# Nanobody variants against an EfeO-type cupredoxin-like protein

The target is an EfeO-type cupredoxin-like domain-containing protein from Actinomycetes.

Target sequence: MPSTSGSSAATAKSAAAAKITIKSFAYQVPASVKPGAKITVTNADNVNHTVTSDTAGLFNAVIPSNGGSATITAPTKPGKYPFHCKYHANMHGTLVVS

Starting nanobody, numbered sequentially along its chain: QVQLVESGGGLVQPGGSLRLSCAASGFIISDYFMTWVRQAPGKGPEWIADIWRDQTTYRDDSTKGRFTISRDNAKNTLYLQMTSLKPEDTALYYCTADELDYDDYTIIREYRGPGTQVTVSS

Backbone model:
Amino acid sequence: MPSTSGSSAATAKSAAAAKITIKSFAYQVPASVKPGAKITVTNADNVNHTVTSDTAGLFNAVIPSNGGSATITAPTKPGKYPFHCKYHANMHGTLVVS
Amino acid sequence: QVQLVESGGGLVQPGGSLRLSCAASGFIISDYFMTWVRQAPGKGPEWIADIWRDQTTYRDDSTKGRFTISRDNAKNTLYLQMTSLKPEDTALYYCTADELDYDDYTIIREYRGPGTQVTVSS
């Protein structure tokens, strides 16, 4: 019985960029990010949002509306970091650094 | 010394109008991202409108165009024009000013005024 082995073309191994997506006044947050990771935040809503750490001074950025984006840097210490939108009281998320 | 001071609040009948002012000192507002926010007793903050340094504005759809944000750079003052006021609009209204890093939209520094009370009562 013939056995077949495929040679794979070079796999371009890009680490998936860490990303937060805002849609319908909600954050879609990855399960975790590495310490110090650059995180791209995109906003599909037609109003501005923020990603603001509940602990002051860890990260705080405005995410422009209509497909706009911003970048935050994850804390360097592993842990759970709650965050919110400064503009909308019911928008909350948690960034897990591990 | 940076300061934001709101004024123009007060008691008004339903259906009435008010113009709130937010006067800035210690910095030039034209370069700042600025907002109006309100907070009723026992409730969380509620964003109303914002204005970017290029004068682009956004406002909350729930007010249905009753509130308009604007700014007069010559007077270094932000405004909120409110019309068709309802009892539900009763709240403390305050302004904010954010210094942004326009490369990544990080908020470098934020300022907030003490607010001005708006009471809509028949």
């Amino acid at each position: 019985m013939p056995s077949t082995s495929g040679s794979s073309a070079a796999t371009a191994k890009s680490a998936a960029a860490a990303k937060i997506t805002i849609k319908s006044f909600a954050y879609q947050v990855p399960a975790s990010v590495k310490p110090g990771a650059k995180i791209t935040v995109t906003n599909a809503d037609n109003v501005n949002h923020t990603v603001t750490s509940d602990t002051a001074g860890l990260f705080n950025a405005v995410i422009p509306s209509n497909g706009g984006s911003a970048t935050i840097t994850a804390p360097t210490k592993p842990g759970k970091y709650p965050f919110h939108c400064k503009y909308h009281a019911n928008m909350h998320g948690t960034l897990v650094v591990s | 010394q940076v300061q934001l001071v709101e004024s123009g609040g007060g008691l008004v009948q339903p259906g009435g109008s008010l113009r709130l002012s937010c006067a800035a000192s210690g910095f030039i507002i034209s370069d700042y991202f600025m907002t109006w926010v309100r907070q009723a007793p026992g409730k969380g903050p509620e964003w109303i409108a914002d204005i970017w340094r290029d004068q682009t504005t956004y406002r909350d759809d729930s007010t249905k165009g009753r509130f308009t944000i604007s700014r007069d750079n010559a007077k270094n003052t932000l405004y909120l024009q409110m019309t068709s006021l309802k009892p539900e609009d009763t709240a403390l209204y305050y302004c904010t000013a954010d210094e942004l890093d326009y490369d990544d939209y990080t908020i470098i520094r934020e300022y907030r005024g003490p607010g001005t009370q708006v009471t809509v009562s028949s």

All structures and binding changes described here are computed predictions, not laboratory observations.

## 1. Tyr58→Ile + Ile107→Thr

The binder's Tyr58, in CDR2, grazes target Asn46, Asn48, Ser65 and Asn66. Its Ile107, in CDR3, shares a backbone hydrogen bond with target Asn60 and rests against Asn60, Ala61 and Val62. Will these mutations let the binder engage the target more strongly?

No, far less strongly, the model predicts. No reliable bound arrangement emerges. The smaller, polar threonine may cover the target's nonpolar patch poorly, though either mutation could be responsible.

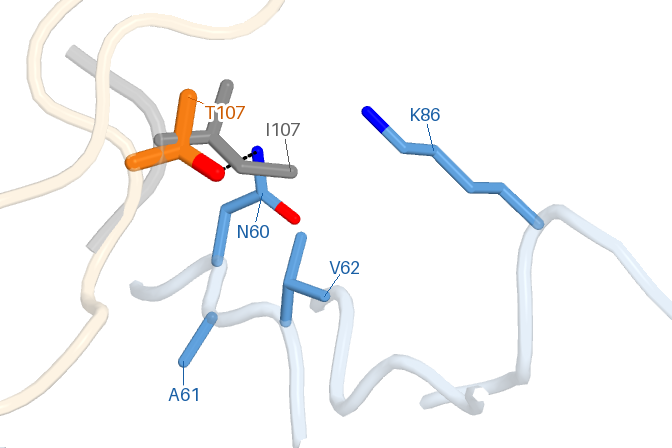
Ile107→Thr, with the old side chain gray, the new one orange, and target Asn60, Ala61, Val62 and Lys86 blue. The close-ups each come from a single predicted structure, whose polar contacts are dashed; the description keeps to bonds found in a majority of the models.

## 2. Asp103→Glu

Binder Asp103, in CDR3, has no lasting contact with the target. Quick sanity check on glutamate here: gain, loss, or wash?

A predicted wash, so the parent, the best design so far, stays. Glutamate keeps the charge and likewise finds no partner, which probably explains the result.

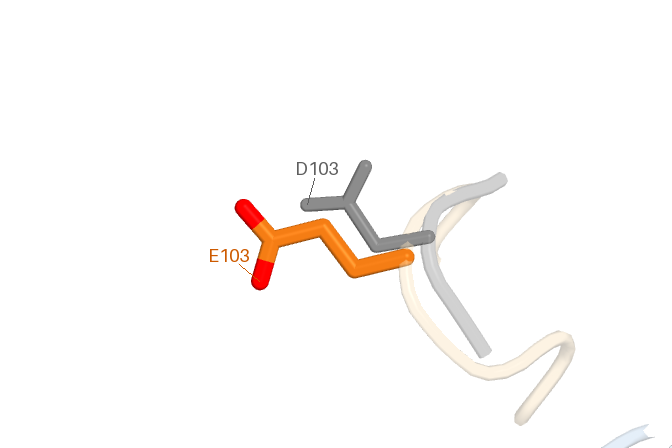
Asp103→Glu, with no target residue near enough to draw.

## 3. Thr35→Glu + Arg59→Pro + Thr106→Ala

Binder Thr35, in CDR1, leans on target Tyr87. CDR2's Arg59 has no steady partner, and CDR3's Thr106 skims target Asn60, Ala61 and Thr71. Would you keep this variant or drop it?

Drop it; predicted binding suffers badly. The binder's placement becomes uncertain. A charge beside the target's aromatic ring could be costly, as could a proline constraining the binder's backbone.

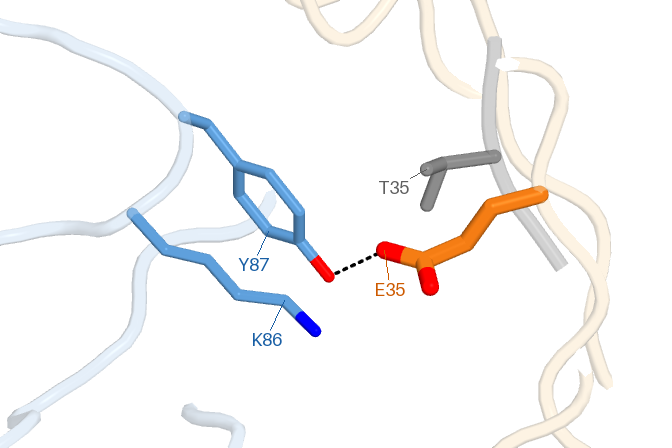
Thr35→Glu beside target Lys86 and Tyr87.

## 4. Tyr58→His + Leu100→Lys + Asp104→Pro

Binder Tyr58 makes only glancing contacts. In CDR3, Leu100 brushes target Val62, and Asp104 bonds backbone to backbone with target Thr71. Will this variant engage more strongly?

No, much less strongly in the prediction, which settles on no clear complex. Proline lacks the amide hydrogen used in strand pairing, and lysine brings charge toward a nonpolar residue; either might hurt.

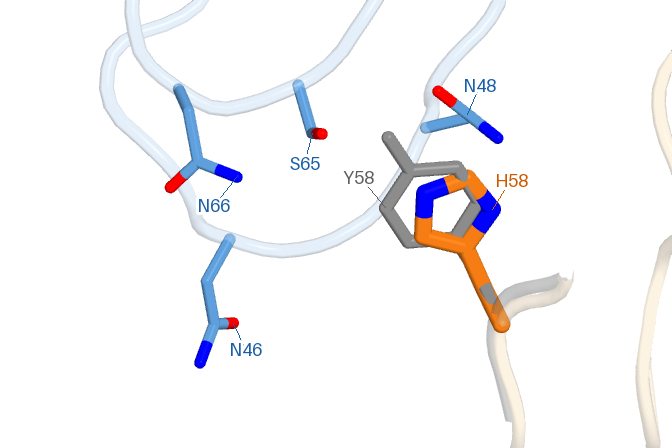
Tyr58→His laid onto the parent's pose, near target Asn46, Asn48, Ser65 and Asn66.

## 5. Arg59→Lys + Leu100→Ile + Ile107→Gln

Binder Arg59 has no regular contact, Leu100 just reaches target Val62, and Ile107 covers target Asn60 through Val62. Is the combination a gain, a loss, or a wash?

A large computed loss, with no trustworthy geometry to inspect. Polar glutamine at 107 is the natural suspect because the other mutations are conservative, but its effect is not isolated.

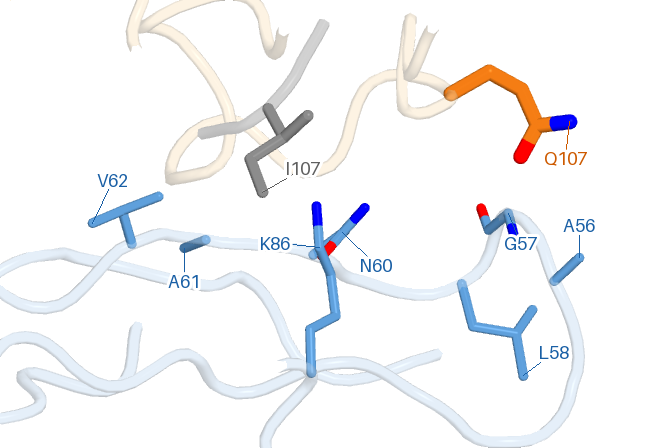
Ile107→Gln superimposed on the parent's pose, with target residues including Asn60, Ala61, Val62 and Lys86.

## 6. Ile107→Met

Here only binder Ile107 changes, where it lies along target Asn60, Ala61 and Val62. Would you keep the methionine or drop it?

Drop it; modelled binding suffers, and the binder cannot be placed reliably. Methionine is also nonpolar, which suggests that isoleucine's branched shape and liking for extended backbones matter too.

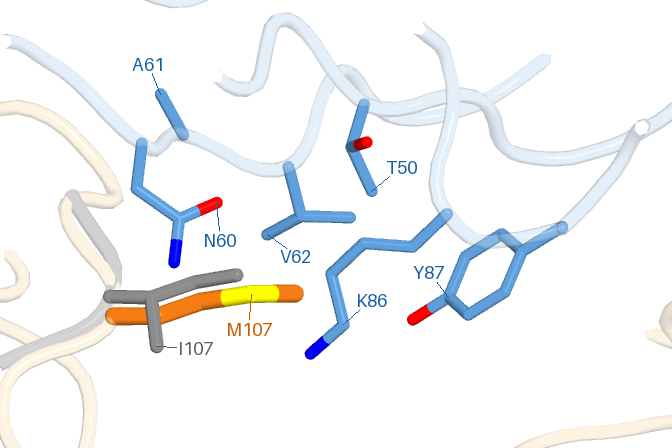
Ile107→Met among target Thr50, Asn60, Ala61, Val62, Lys86 and Tyr87.

## 7. Tyr58→Arg + Tyr105→Phe + Ile107→Asn

Binder Tyr105, in CDR3, pairs its backbone with target Val62 and sits against Pro64 and Ala70. Binder Ile107 holds the neighbouring stretch, while Tyr58 is peripheral. Will these mutations tighten the grip?

No, the predicted grip is far weaker, and the new contacts are unresolved. Phenylalanine preserves the ring, so polar asparagine at 107 seems a likelier cause, though arginine may contribute.

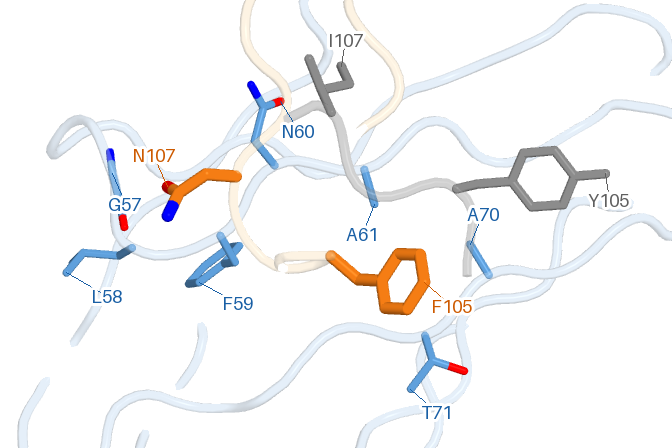
Tyr105→Phe + Ile107→Asn laid onto the parent's pose, with target residues including Asn60, Ala61, Ala70 and Thr71.

## 8. Asp104→Thr

Binder Asp104 meets target Thr71 through a hydrogen bond between their backbones. A quick check on threonine: gain, loss, or wash?

A predicted gain, and this variant becomes the parent. Thr104 retains the bond and also nestles against target Thr71. Threonine favors extended backbones more than aspartate does, so it plausibly suits pairing with a target strand.

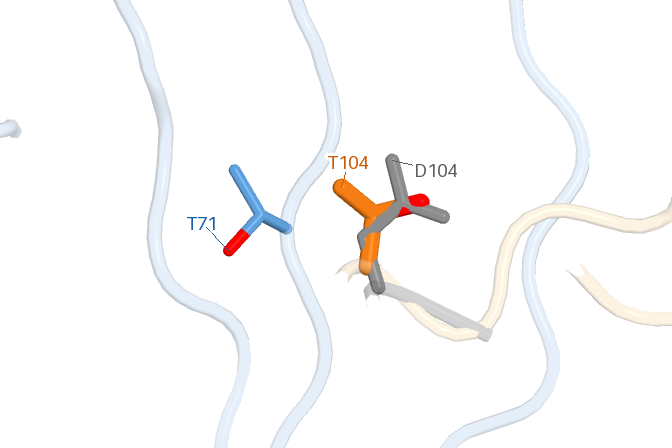
Asp104→Thr next to target Thr71.

## 9. Ile28→Thr + Thr106→Lys

Binder Ile28, in CDR1, has no stable target contact, and Thr106 lightly touches target Asn60, Ala61 and Thr71. Would you keep this pair or drop it?

Keep it; computed binding improves, and both mutations join the parent. Thr28 stays unengaged, while Lys106 adds a faint touch on target Thr73. Binder Asp61 loses a hydrogen bond to target Asn46, and binder Thr104 loses its packing against target Thr71. These contacts do not explain the gain.

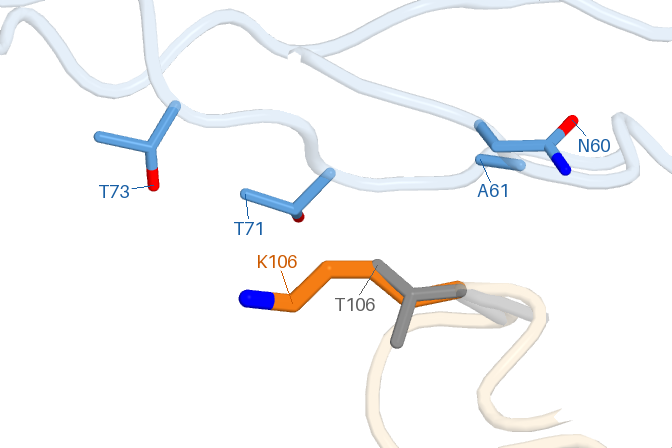
Thr106→Lys near target Asn60, Ala61, Thr71 and Thr73.

## 10. Phe33→Leu + Gln55→Lys

In this parent, CDR1's Phe33 presses on target Val62, and CDR2's Gln55 has no steady partner. Will the mutated binder engage more strongly?

No, less strongly, according to the model. Leu33 still meets target Val62, Lys55 finds no partner, and binder Asp61 regains its bond to target Asn46. The contacts offer no clear cause, and neither mutation can be blamed alone.

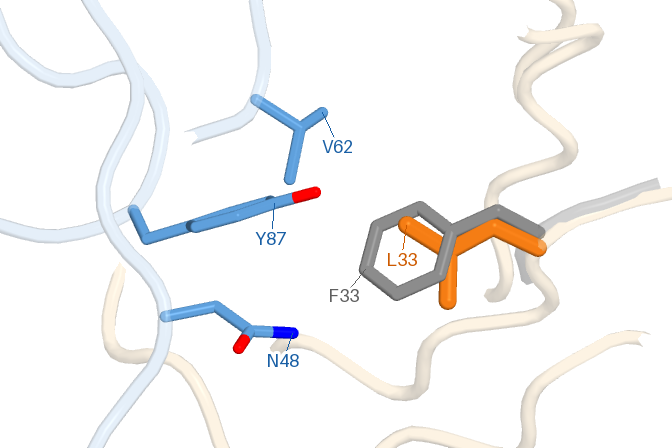
Phe33→Leu with target Asn48, Val62 and Tyr87.

## 11. Phe33→Tyr + Gln55→Gly + Lys106→Gln

Binder Phe33 rests on target Val62, Gln55 is unengaged, and Lys106 skims the target around Asn60 and Thr71. Gain, loss, or wash?

A predicted loss. Tyr33 adds packing and a hydrogen bond with target Tyr87, Gln106 bonds to target Thr71's backbone, and binder Thr104 regains its packing. However, binder Thr35 and Pro45 let go of target Tyr87 and Ala89, respectively. The new hydrogen bonds may not repay those losses and the cost of shedding water.

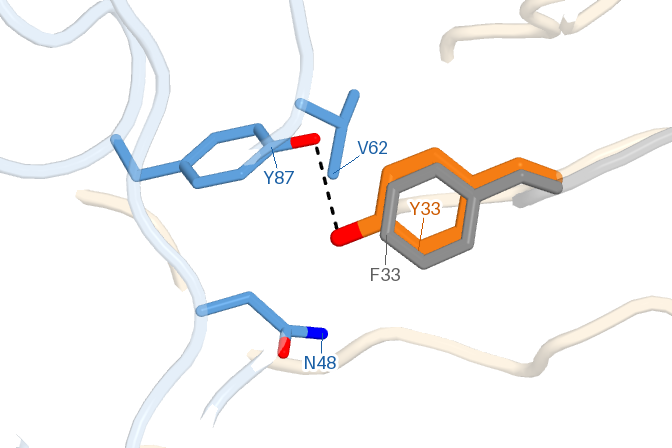
Phe33→Tyr with target Asn48, Val62 and Tyr87.

## 12. Trp52→Ile + Tyr102→Pro

Binder Trp52, in CDR2, spans target Asn48, Val62 and Pro64, while CDR3's Tyr102 makes no consistent contact. Is this a variant to keep or drop?

Drop it; binding is expected to suffer. Neither new residue holds the target. Binder Thr57 gains contact with target Val47, but binder Thr35 and Pro45 lose their packing, and framework Trp47 loses its backbone bond to target Tyr87. Isoleucine is probably too small to replace the broad ring, though proline may also matter.

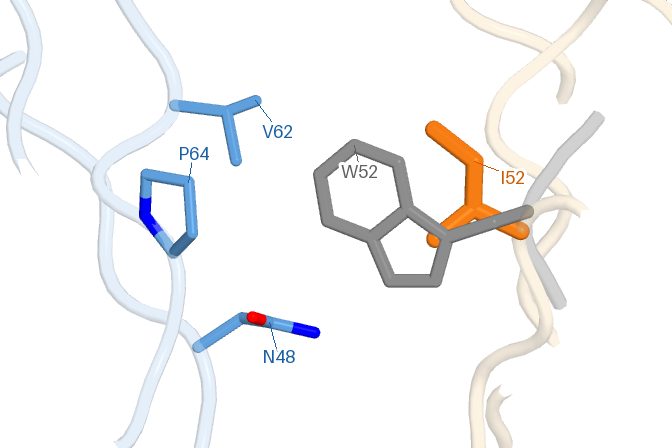
Trp52→Ile facing target Asn48, Val62 and Pro64.

## 13. Trp52→Lys

Binder Trp52, lying across target Asn48, Val62 and Pro64, now changes alone. Will lysine let the binder engage more strongly?

No, predicted engagement is far weaker. Lys52 makes no lasting contact. Since isoleucine also fails to hold this surface, the site appears to need a wide, flat side chain.

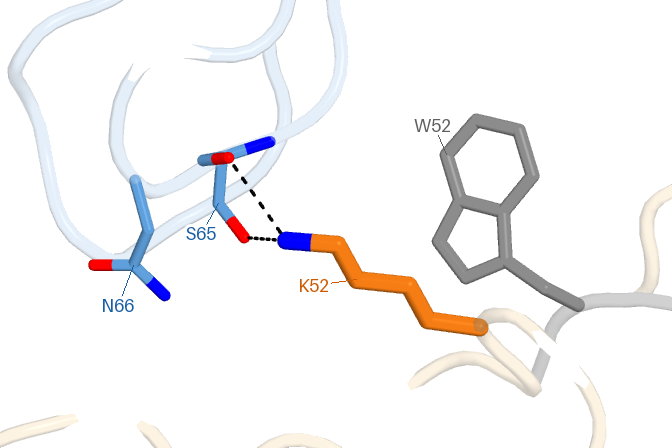
Trp52→Lys, with the parent laid onto the variant's pose, near target Ser65 and Asn66.

## 14. Phe33→Leu + Tyr102→Lys + Asp103→Glu

Binder Phe33 sits against target Val62, whereas binder Tyr102 and Asp103 lack steady partners. Another quick check: gain, loss, or wash?

A modelled gain, and all three mutations pass into the parent. Leu33 contacts target Val62 and Tyr87, while Lys102 and Glu103 remain unengaged. Binder Thr57 now meets target Val47, Tyr105 settles against target Val62, and Asp98 hydrogen-bonds to target Tyr87. The packing by binder Thr35 and Pro45 goes, as does Trp47's backbone bond.

The interface seems to reseat itself. No single mutation earns the credit: Leu33 also appears in variant 10, and Glu103 alone is neutral in variant 2.

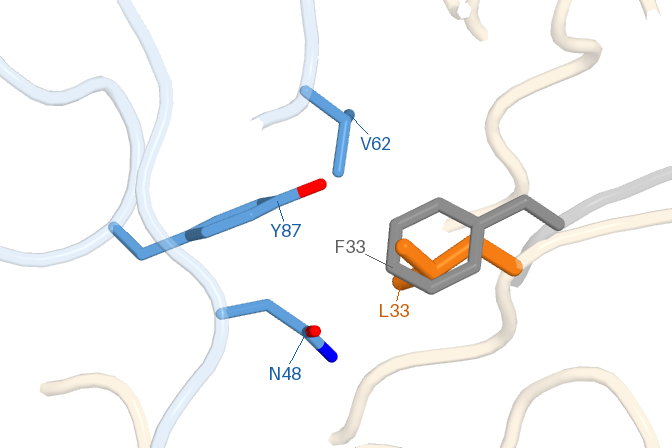
Phe33→Leu amid target Asn48, Val62 and Tyr87.

## 15. Lys106→Leu + Glu110→Asp

Binder Lys106 grazes target Asn60 and Ala61, and CDR3's Glu110 forms a salt bridge with target Lys86. Would you keep these mutations or drop them?

Drop them; computed binding suffers greatly. Leu106 makes only light contact, and Asp110 keeps the bridge, but binder Trp52 and Tyr105 slip off target Val62, and Thr57 leaves target Val47. The shorter acid may pull the binder out of position, although leucine could share the blame.

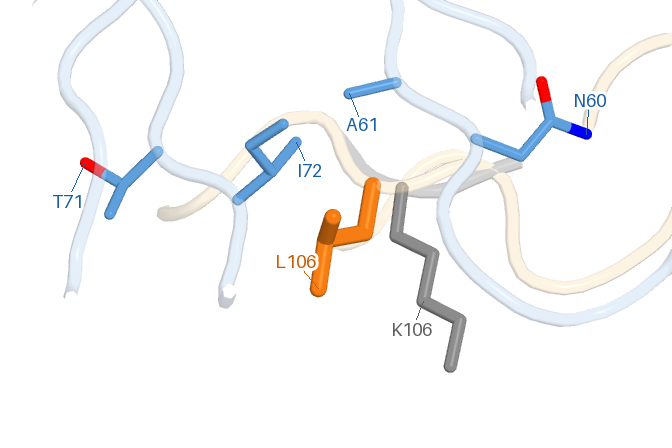
Lys106→Leu near target Asn60, Ala61, Thr71 and Ile72.

## 16. Thr104→Asn + Tyr105→Met + Ile107→Leu

Binder Thr104 now only brushes target Ala61, Ala70 and Thr71. Alongside their backbone bonds, Tyr105 covers target Val62, Pro64 and Ala70, and Ile107 covers target Asn60 and Val62. Will this variant hold on more strongly?

No, far less strongly in the model. All three new residues make backbone bonds, and Leu107 also reaches target Lys86. Yet target Val62 loses its packing with binder positions 33, 52 and 105. Backbone pairing apparently cannot replace a close side-chain fit around that valine.

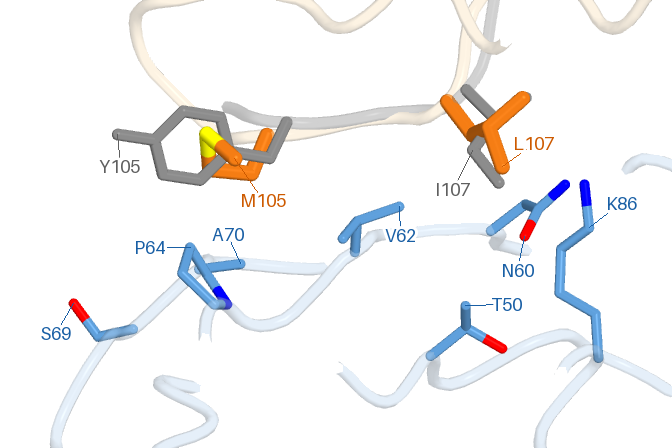
Tyr105→Met + Ile107→Leu, with target residues including Asn60, Val62, Pro64, Ala70 and Lys86.

## 17. Ile107→Tyr

Binder Ile107 bonds to target Asn60's backbone and fits against Asn60 and Val62. Is tyrosine a gain, a loss, or a wash?

A large predicted loss, leaving no dependable picture of the complex. The ring may be too bulky, which agrees with the methionine result in suggesting that shape matters here.

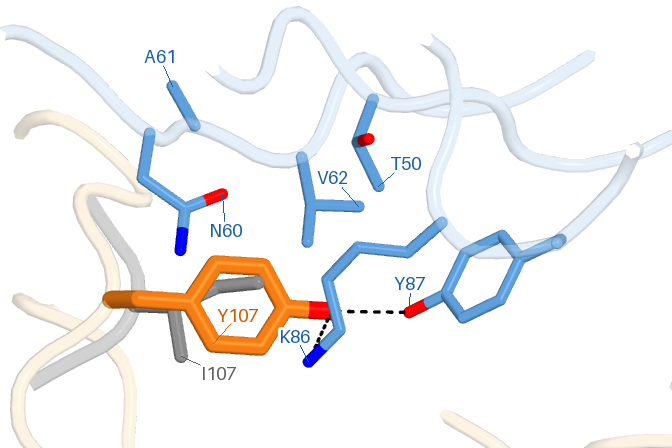
Ile107→Tyr among target Thr50, Asn60, Ala61, Val62, Lys86 and Tyr87.

## 18. Tyr58→Met + Asp98→Gln

Binder Tyr58 just reaches target Val47. CDR3's Asp98 forms a salt bridge with target Lys86 and a hydrogen bond with target Tyr87. Keep this variant or drop it?

Drop it; expected binding falls sharply, and the binder's position is unclear. Neutral glutamine cannot form the salt bridge, a plausible cause, though methionine's share is unknown.

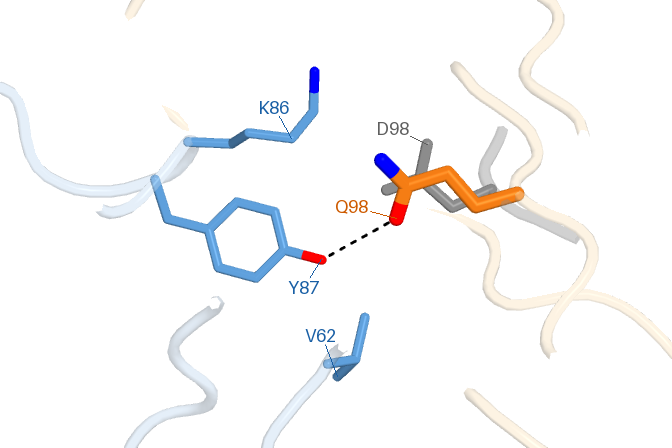
Asp98→Gln beside target Val62, Lys86 and Tyr87.

## What does this target want from a binder?

Variant 14 is the best overall, with far better predicted binding than the start. It carries Ile28→Thr + Phe33→Leu + Tyr102→Lys + Asp103→Glu + Asp104→Thr + Thr106→Lys, and its interface is modelled with confidence.

Its sequence: QVQLVESGGGLVQPGGSLRLSCAASGFTISDYLMTWVRQAPGKGPEWIADIWRDQTTYRDDSTKGRFTISRDNAKNTLYLQMTSLKPEDTALYYCTADELDKETYKIIREYRGPGTQVTVSS

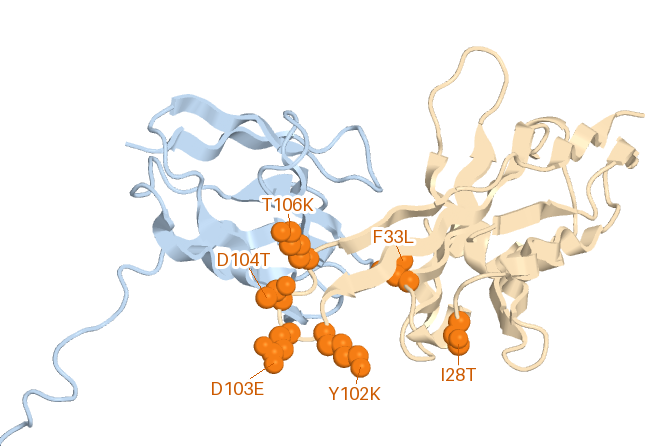
The whole final complex, with the target pale blue, the binder pale orange, and side chains that differ from the start as orange spheres.

The predictions favor a CDR3 that pairs with a target strand, with binder Tyr105 and Ile107 bonded to the backbones of target Val62 and Asn60. Isoleucine is preferred at 107: every variant replacing it fares worse, though only methionine and tyrosine are tested alone. Threonine suits position 104 better than aspartate does, the only gain traceable to a single mutation.

They also favor close nonpolar cover over target Val62, supplied by binder Leu33, Trp52, Leu100, Tyr105 and Ile107, with the rings at 52 and 105 extending onto target Pro64. Binder Asp98 and Glu110 offer negative charge to target Lys86, although each is changed only alongside another mutation. Along the target's loops, binder Trp47 lies against target Val47, Tyr87 and His88, Thr57 meets target Val47, and Asp50 hydrogen-bonds to target Asn48; no alternatives are tested at these binder positions.

The predictions argue against removing the broad ring at 52, reshaping 107, and, more tentatively, neutralizing or shortening the acids that face target Lys86. They favor preserving the fit of the whole interface over adding hydrogen bonds at its expense.